User: The target is a YopX family protein from Staphylococcaceae.

Target sequence: MMLKFKAWDKDKKVMSIIDEIDFNSGYILISTGYKSFDEVKLLQYTDLKDKNNTEIYDGDIVEFDTSLAYEYGILNKAIVTISNIDGVIPVLFTVEECGDIVEWSYFEKDIDELDFFDDCKIIGNIYETPHLL

Starting minibinder: NSNNNRIRIELEPEGDGVRETLTIEVGDRVFVFERILYQGRPVTEEEVEEMRQDPEYQEEAEDLMAAAIEYALEVMAQ

This is the structural model for those sequences.
């Protein structure tokens, strides 16, 4: 997975690219100034793109064009998460008919085999648009 | 400190364009990469800031930072 990141300023609530990284001191320069690592959340690019060719980042909220049918109904949207065990996974699915939440653990199949992200659309992220959940 | 591990991307007005400078510091080694983003006319510092905020430039800058991180890691491994 590429070492490509955005930074979320926890205090100023601003998403920014990174203009400078100082690895020895643990500071980065973003649009709101110099920040230490505990002042920001680093969000990694997943190497995946949505149906509009927009890059998908950790924490993005995606909506599916093609509803997935499982025993819990038709899945509508999810949060993109990077897992050290499963790689890039969609979590906290909502069920279209009732708004219930389905966790990733209900899926037995490899996410690549199901192609969850091929026809999804980014609608926001949990940092800038938490209300979309 | 002459012994740094730092990556920096800078933009400044220069001539009829904007000079983009990537500086990679690994220990006592410094690598500098420059290019001119031609504008066809002199630009102000305010216009450079507008370019810095342009989504197309920001995507290119994210790619450049990612490549710089990989380069710095390769140098550190030598």
């Amino acid at each position: 997975m590429m070492l490509k990141f955005k930074a979320w300023d926890k205090d100023k609530k601003v998403m920014s690219i990174i203009d400078e990284i100082d690895f020895n001191s643990g500071y980065i320069l973003i649009s709101t100034g110099y920040k230490s690592f505990d002042e920001v959340k680093l969000l990694q690019y997943t190497d995946l793109k949505d149906k509009n060719n927009t890059e998908i980042y950790d924490g993005d909220i995606v909506e599916f064009d093609t509803s997935l049918a499982y025993e819990y109904g038709i899945l509508n949207k999810a949060i993109v998460t990077i897992s050290n065990i499963d790689g890039v996974i969609p979590v906290l699915f909502t069920v279209e008919e009732c708004g219930d939440i389905v966790e990733w653990s209900y899926f037995e199949k490899d996410i690549d085999e199901l192609d969850f992200f091929d026809d999804c659309k980014i609608i926001g992220n949990i940092y800038e648009t938490p209300h979309l959940l | 400190n002459s012994n740094n591990n730092r990556i920096r991307i800078e933009l400044e007005p220069e001539g009829d364009g904007v000079r983009e400078t990537l500086t990679i510091e690994v220990g006592d080694r410094v690598f500098v990469f420059e290019r001119i983003l031609y504008q066809g006319r002199p630009v102000t510092e305010e216009e450079v800031e507008e370019m810095r905020q342009d989504p197309e430039y920001q995507e290119e800058a994210e790619d450049l930072m990612a490549a710089a991180i990989e380069y710095a890691l390769e140098v550190m491994a030598q």

All structures and binding effects discussed here are computed, not measured.

Does R6L+A66D+E70I reduce the binder's predicted affinity for the target?

Expert: Yes, it seems to drop sharply. In the starting design, our template, R6 on the first strand lies against target E20 and forms a salt bridge with target D22. On the second helix, A66 rests on target K4 and E70 grazes target L3. The mutant has no reliable docked model. Leucine cannot keep the salt bridge, but any of the mutations could be responsible.

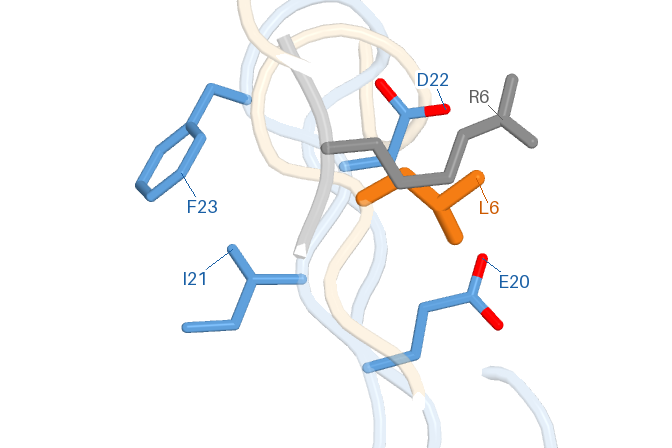
R6L overlaid on the template's pose near target E20 and D22, with the old side chain gray, the new one orange and target residues blue. The close-ups each come from a single predicted structure, whose polar contacts are dashed; some don't hold up in repeat predictions, and the text doesn't count them.

User: Is E62Q+M65S predicted to retain, exceed or fall short of the template's binding?

Expert: It falls far short. Binder E62 touches target K4, K6 and I17 and hydrogen-bonds to Y57, while binder M65 covers target I18 and I21. The mutant's placement is uncertain. Small, polar serine probably leaves those isoleucines exposed, though glutamine may contribute too.

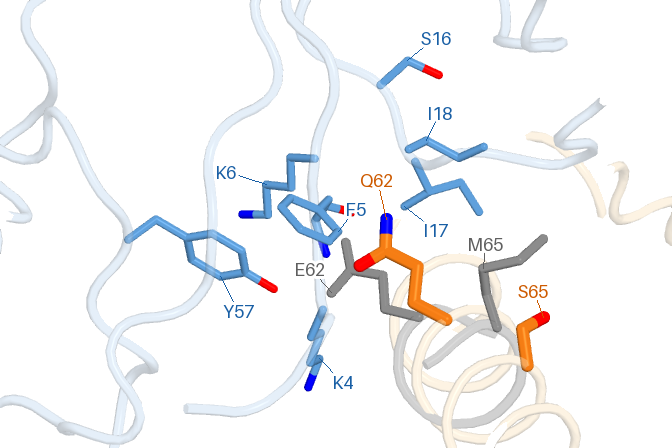
E62Q+M65S overlaid on the template's pose near target K4, I17, I18 and Y57.

User: With I7L+R8N+M65I, would you expect a stronger or weaker binder?

Expert: Much weaker, with no dependable pose. Binder I7 pairs its backbone with target I21 and leans on F23, and binder R8 lies against target E20. Leucine and asparagine favor strands less than the residues they replace, and branched isoleucine lacks methionine's flexible reach at 65. Any of these might matter.

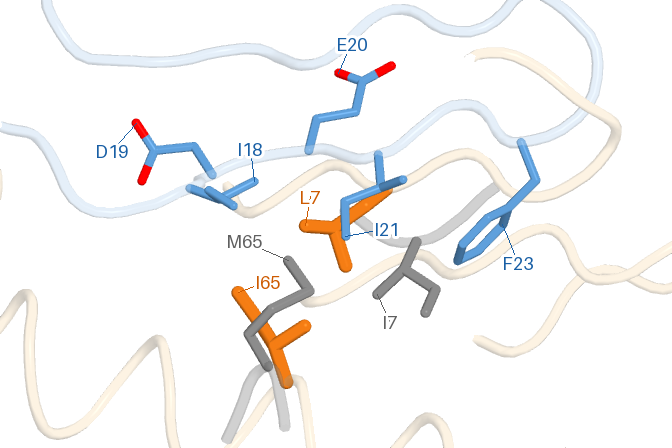
I7L+M65I overlaid on the template's pose near target I18, I21 and F23.

User: What is the expected affinity change for A66P+I69V?

Expert: A large decrease. Binder A66 sits on target K4, and binder I69 on target L3 and I21. The mutant has no clear docking position. Proline likely distorts the helix, and valine offers less hydrophobic surface.

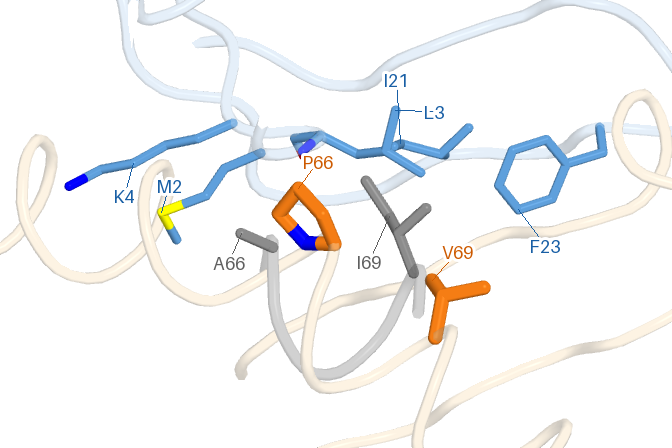
A66P+I69V overlaid on the template's pose near target L3, K4 and I21.

User: If you tried E59Q+A66R, what would you anticipate for binding?

Expert: A steep predicted decline, without a trustworthy pose. Binder E59 is near target E55, so neutralizing it could relieve repulsion. However, A66R puts a bulky positive side chain where alanine meets target K4, which plausibly outweighs any relief.

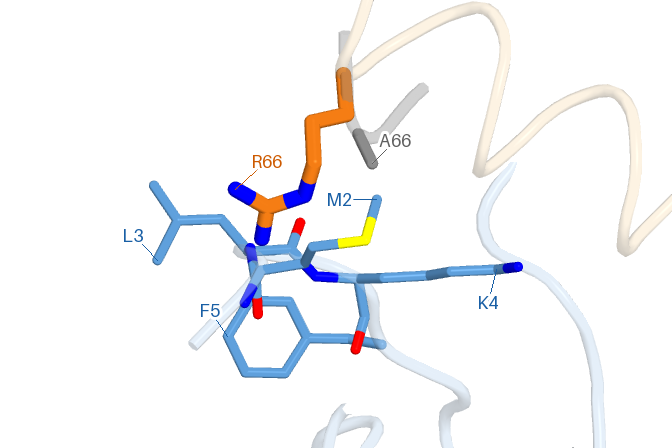
A66R overlaid on the template's pose near target L3 and K4.

User: Does Q58R+I69L lower predicted affinity?

Expert: Yes, greatly. Binder Q58 rests on target I17, and the mutant cannot be placed with confidence. Arginine brings charge to that hydrophobic contact, while leucine changes the shape presented to target L3 and I21. Their effects cannot be separated.

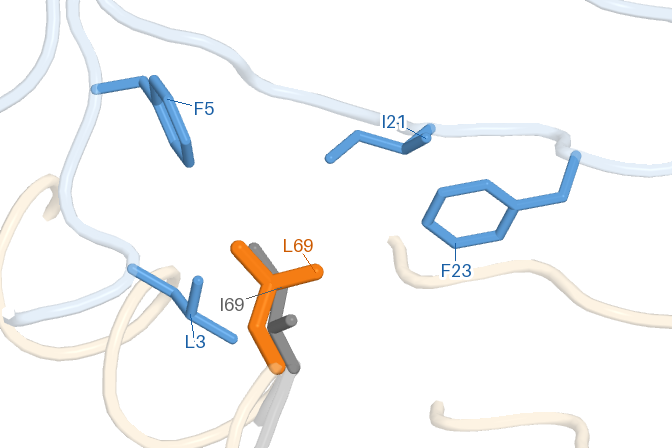
I69L near target L3, I21 and F23.

User: Should R8I+I69M retain, exceed or fall short of the template's binding?

Expert: It is predicted to fall far short, with no settled pose. Binder position 8 loses its positive charge beside target E20, and 69 stays hydrophobic but loses its branch. Valine, leucine and methionine at 69 all appear in poor mutants, suggesting that isoleucine's shape matters, though each comes with another mutation.

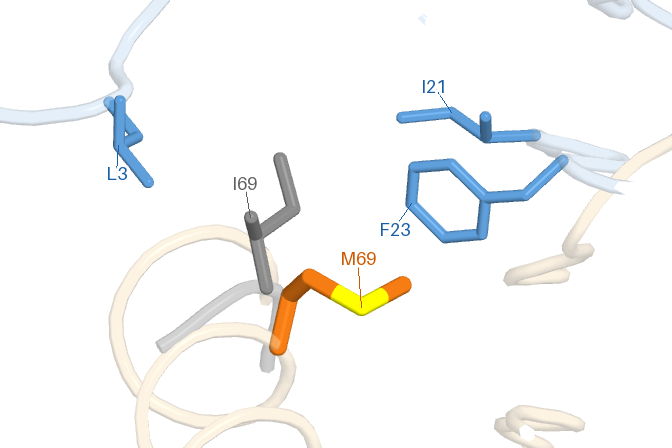
I69M overlaid on the template's pose near target L3 and I21.

User: Would E62V+D63H make a stronger or weaker binder in the model?

Expert: Far weaker. Binder D63 forms a salt bridge with target K4, although both D63 and E62 lie near the like-charged target E55. The mutant docks unreliably. Losing the bridge may cost more than removing repulsion gains, or valine may be too short at 62.

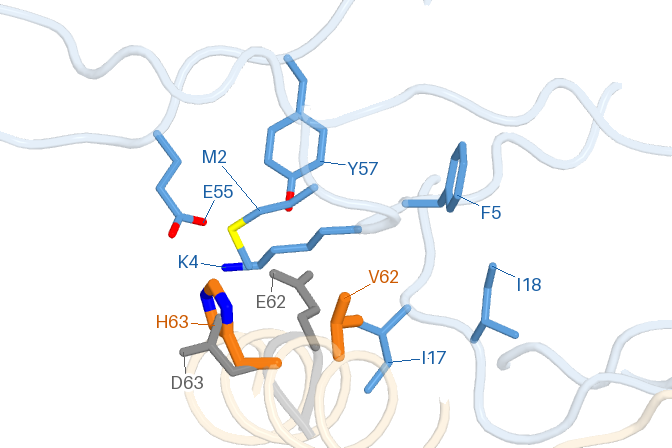
E62V+D63H overlaid on the template's pose near target K4, I17, E55 and Y57.

User: What affinity change is expected from E62D+D63H+A66E?

Expert: A large decrease, with no credible pose. Histidine again replaces the binder's salt-bridging D63, aspartate shortens the reach from 62 toward target K6 and I17, and glutamate may crowd target K4. Even an opposite charge at 66 does not rescue this combination.

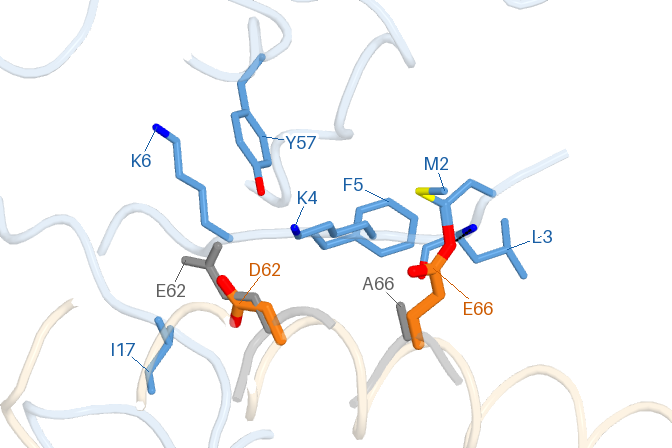
E62D+A66E near target K4, K6, I17 and Y57.

User: What binding outcome would you anticipate from R41I+R52K?

Expert: A predicted improvement, so this mutant becomes the template. Binder position 41 is in a loop and 52 in the first helix. Neither touches the target consistently before or after, so the contacts do not explain the gain.

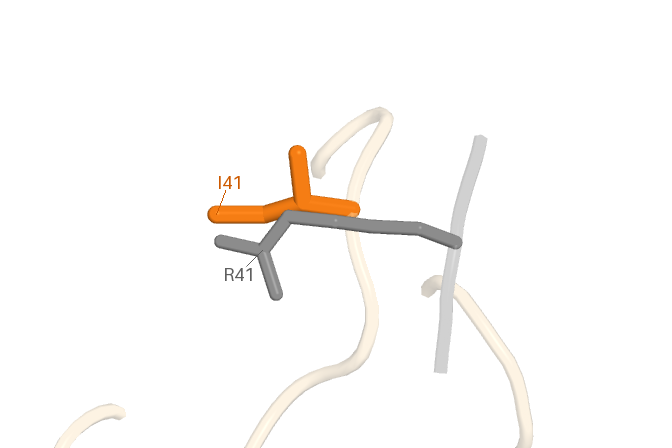
R41I, with no target residue close enough to draw.

User: Does E60D+E62I+Y71F reduce predicted affinity?

Expert: No, affinity seems to increase, and these mutations join the template. Binder I62 keeps the contacts with target K4, K6 and I17, giving up the hydrogen bond to Y57 but also the repulsion from E55. Isoleucine plausibly suits I17 and the lysines' hydrocarbon stems. Binder positions 60 and 71 make no lasting target contact either way, yet they may share the credit.

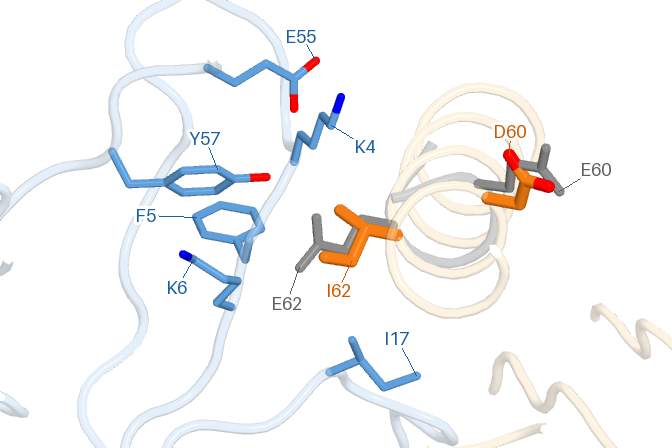
E60D+E62I near target K4, K6, I17, E55 and Y57.

User: Does R8I+A66S+L73N retain, exceed or fall short of the new template's predicted binding?

Expert: It falls far short and has no convincing pose. The binder again loses R8 beside target E20, serine adds polarity against target K4, and asparagine replaces a leucine that only brushes target L3. Even a small replacement at 66 accompanies a loss, although R8I could account for it.

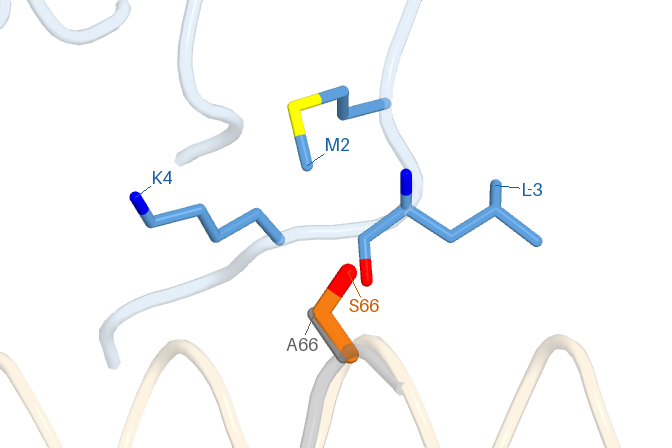
A66S overlaid on the template's pose near target L3 and K4.

User: Would you predict a stronger or weaker binder from V32E+I62E+F71L?

Expert: Much weaker. Binder E62 keeps the packing on target K4, K6 and I17, and regains both the hydrogen bond to Y57 and the repulsion from E55. That fits a preference for isoleucine, but earlier templates tolerate glutamate here. V32E, on the binder's third strand, and F71L have no persistent target contacts and might instead unsettle the fold.

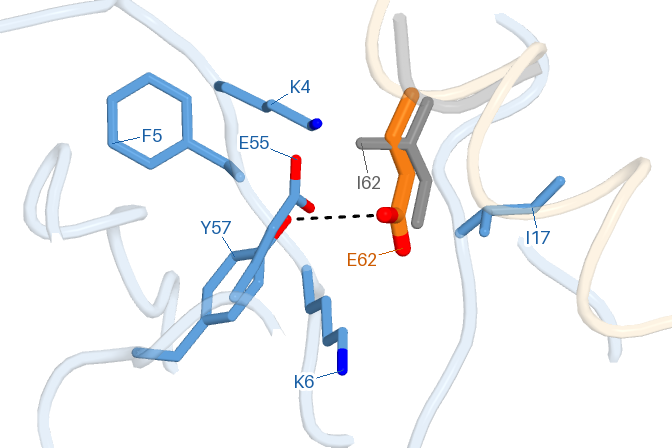
I62E near target K4, K6, I17, E55 and Y57.

User: What is the expected affinity change for E20R+A67D in the binder?

Expert: None to speak of, so the template stays. Binder position 20, on the second strand, and 67, on the second helix, have no regular target contact before or after, which may explain why the charge changes are tolerated.

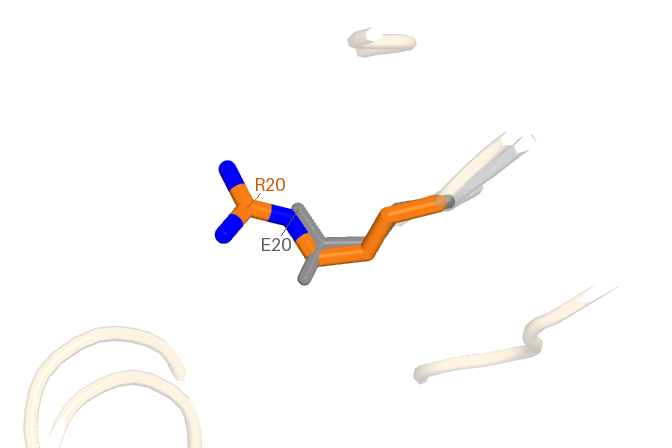
Binder E20R, with no target residue close enough to draw.

User: If you tried I7L+I9Y+M65L, what would you anticipate?

Expert: A large predicted decline, with the docking uncertain. Binder I7 and I9 make backbone hydrogen bonds to target I21 and D19, and M65 covers target I18 and I21. The replacements remain largely hydrophobic, so the trouble may be shape, with bulky tyrosine and the two leucines fitting poorly along the target's strand.

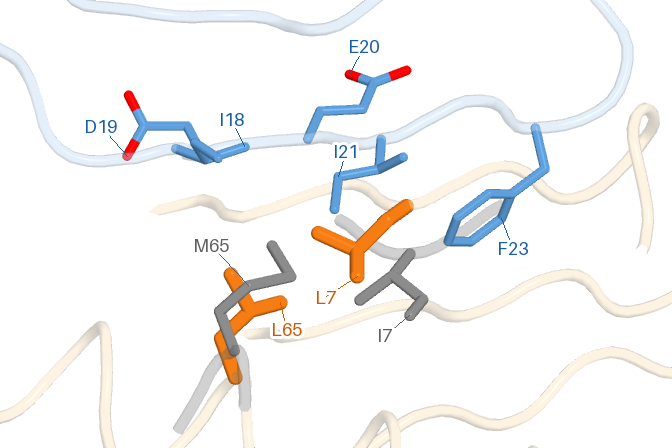
I7L+M65L overlaid on the template's pose near target I18, I21 and F23.

User: Does E50K+D54T reduce predicted affinity?

Expert: No, it seems steady, and the template is unchanged. Binder position 50 in the first helix and 54 in the following loop make no sustained target contact in either design, so their acidic side chains appear dispensable.

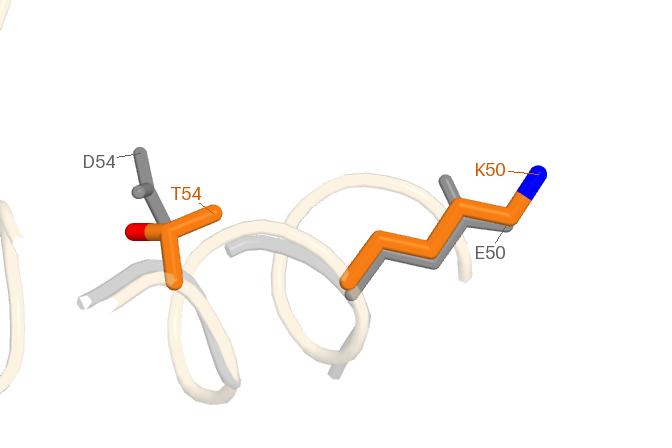
E50K+D54T, with no target residue close enough to draw.

User: Which design is best overall, and what does this target want?

Expert: The best carries R41I+R52K+E60D+E62I+Y71F. It has a confidently modelled interface and is predicted to bind far better than the start.

Final sequence: NSNNNRIRIELEPEGDGVRETLTIEVGDRVFVFERILYQGIPVTEEEVEEMKQDPEYQEDAIDLMAAAIEFALEVMAQ

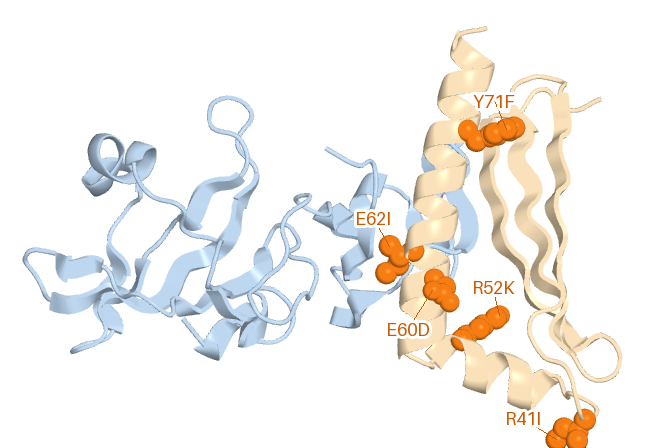
The final complex, with the target pale blue, the binder pale orange and side chains that differ from the start as orange spheres.

The predictions favor a binder strand that pairs through the backbones of N5, I7 and I9 with target F23, I21 and D19, while binder N3 and N5 hydrogen-bond to target N24. Strand-forming isoleucines suit 7 and 9. Long, positive arginines at 6 and 8 lie along target E20, with R6 also touching D22, though the final model lacks their original salt bridge.

On the second helix, they favor Q58 against target I17, isoleucine at 62 against target K4, K6 and I17, and acidic D63 paired with target K4. Flexible M65 covers target I18 and I21, small A66 fits against target K4, and branched I69 meets target L3 and I21.

They disfavor replacing A66, losing the charges at binder positions 6, 8 and 63, and reshaping 7, 9, 65 or 69, even with other hydrophobic residues. Negative charge at 62, near target E55, also looks less suitable. Every mutant combines mutations, so each single-position preference remains an inference.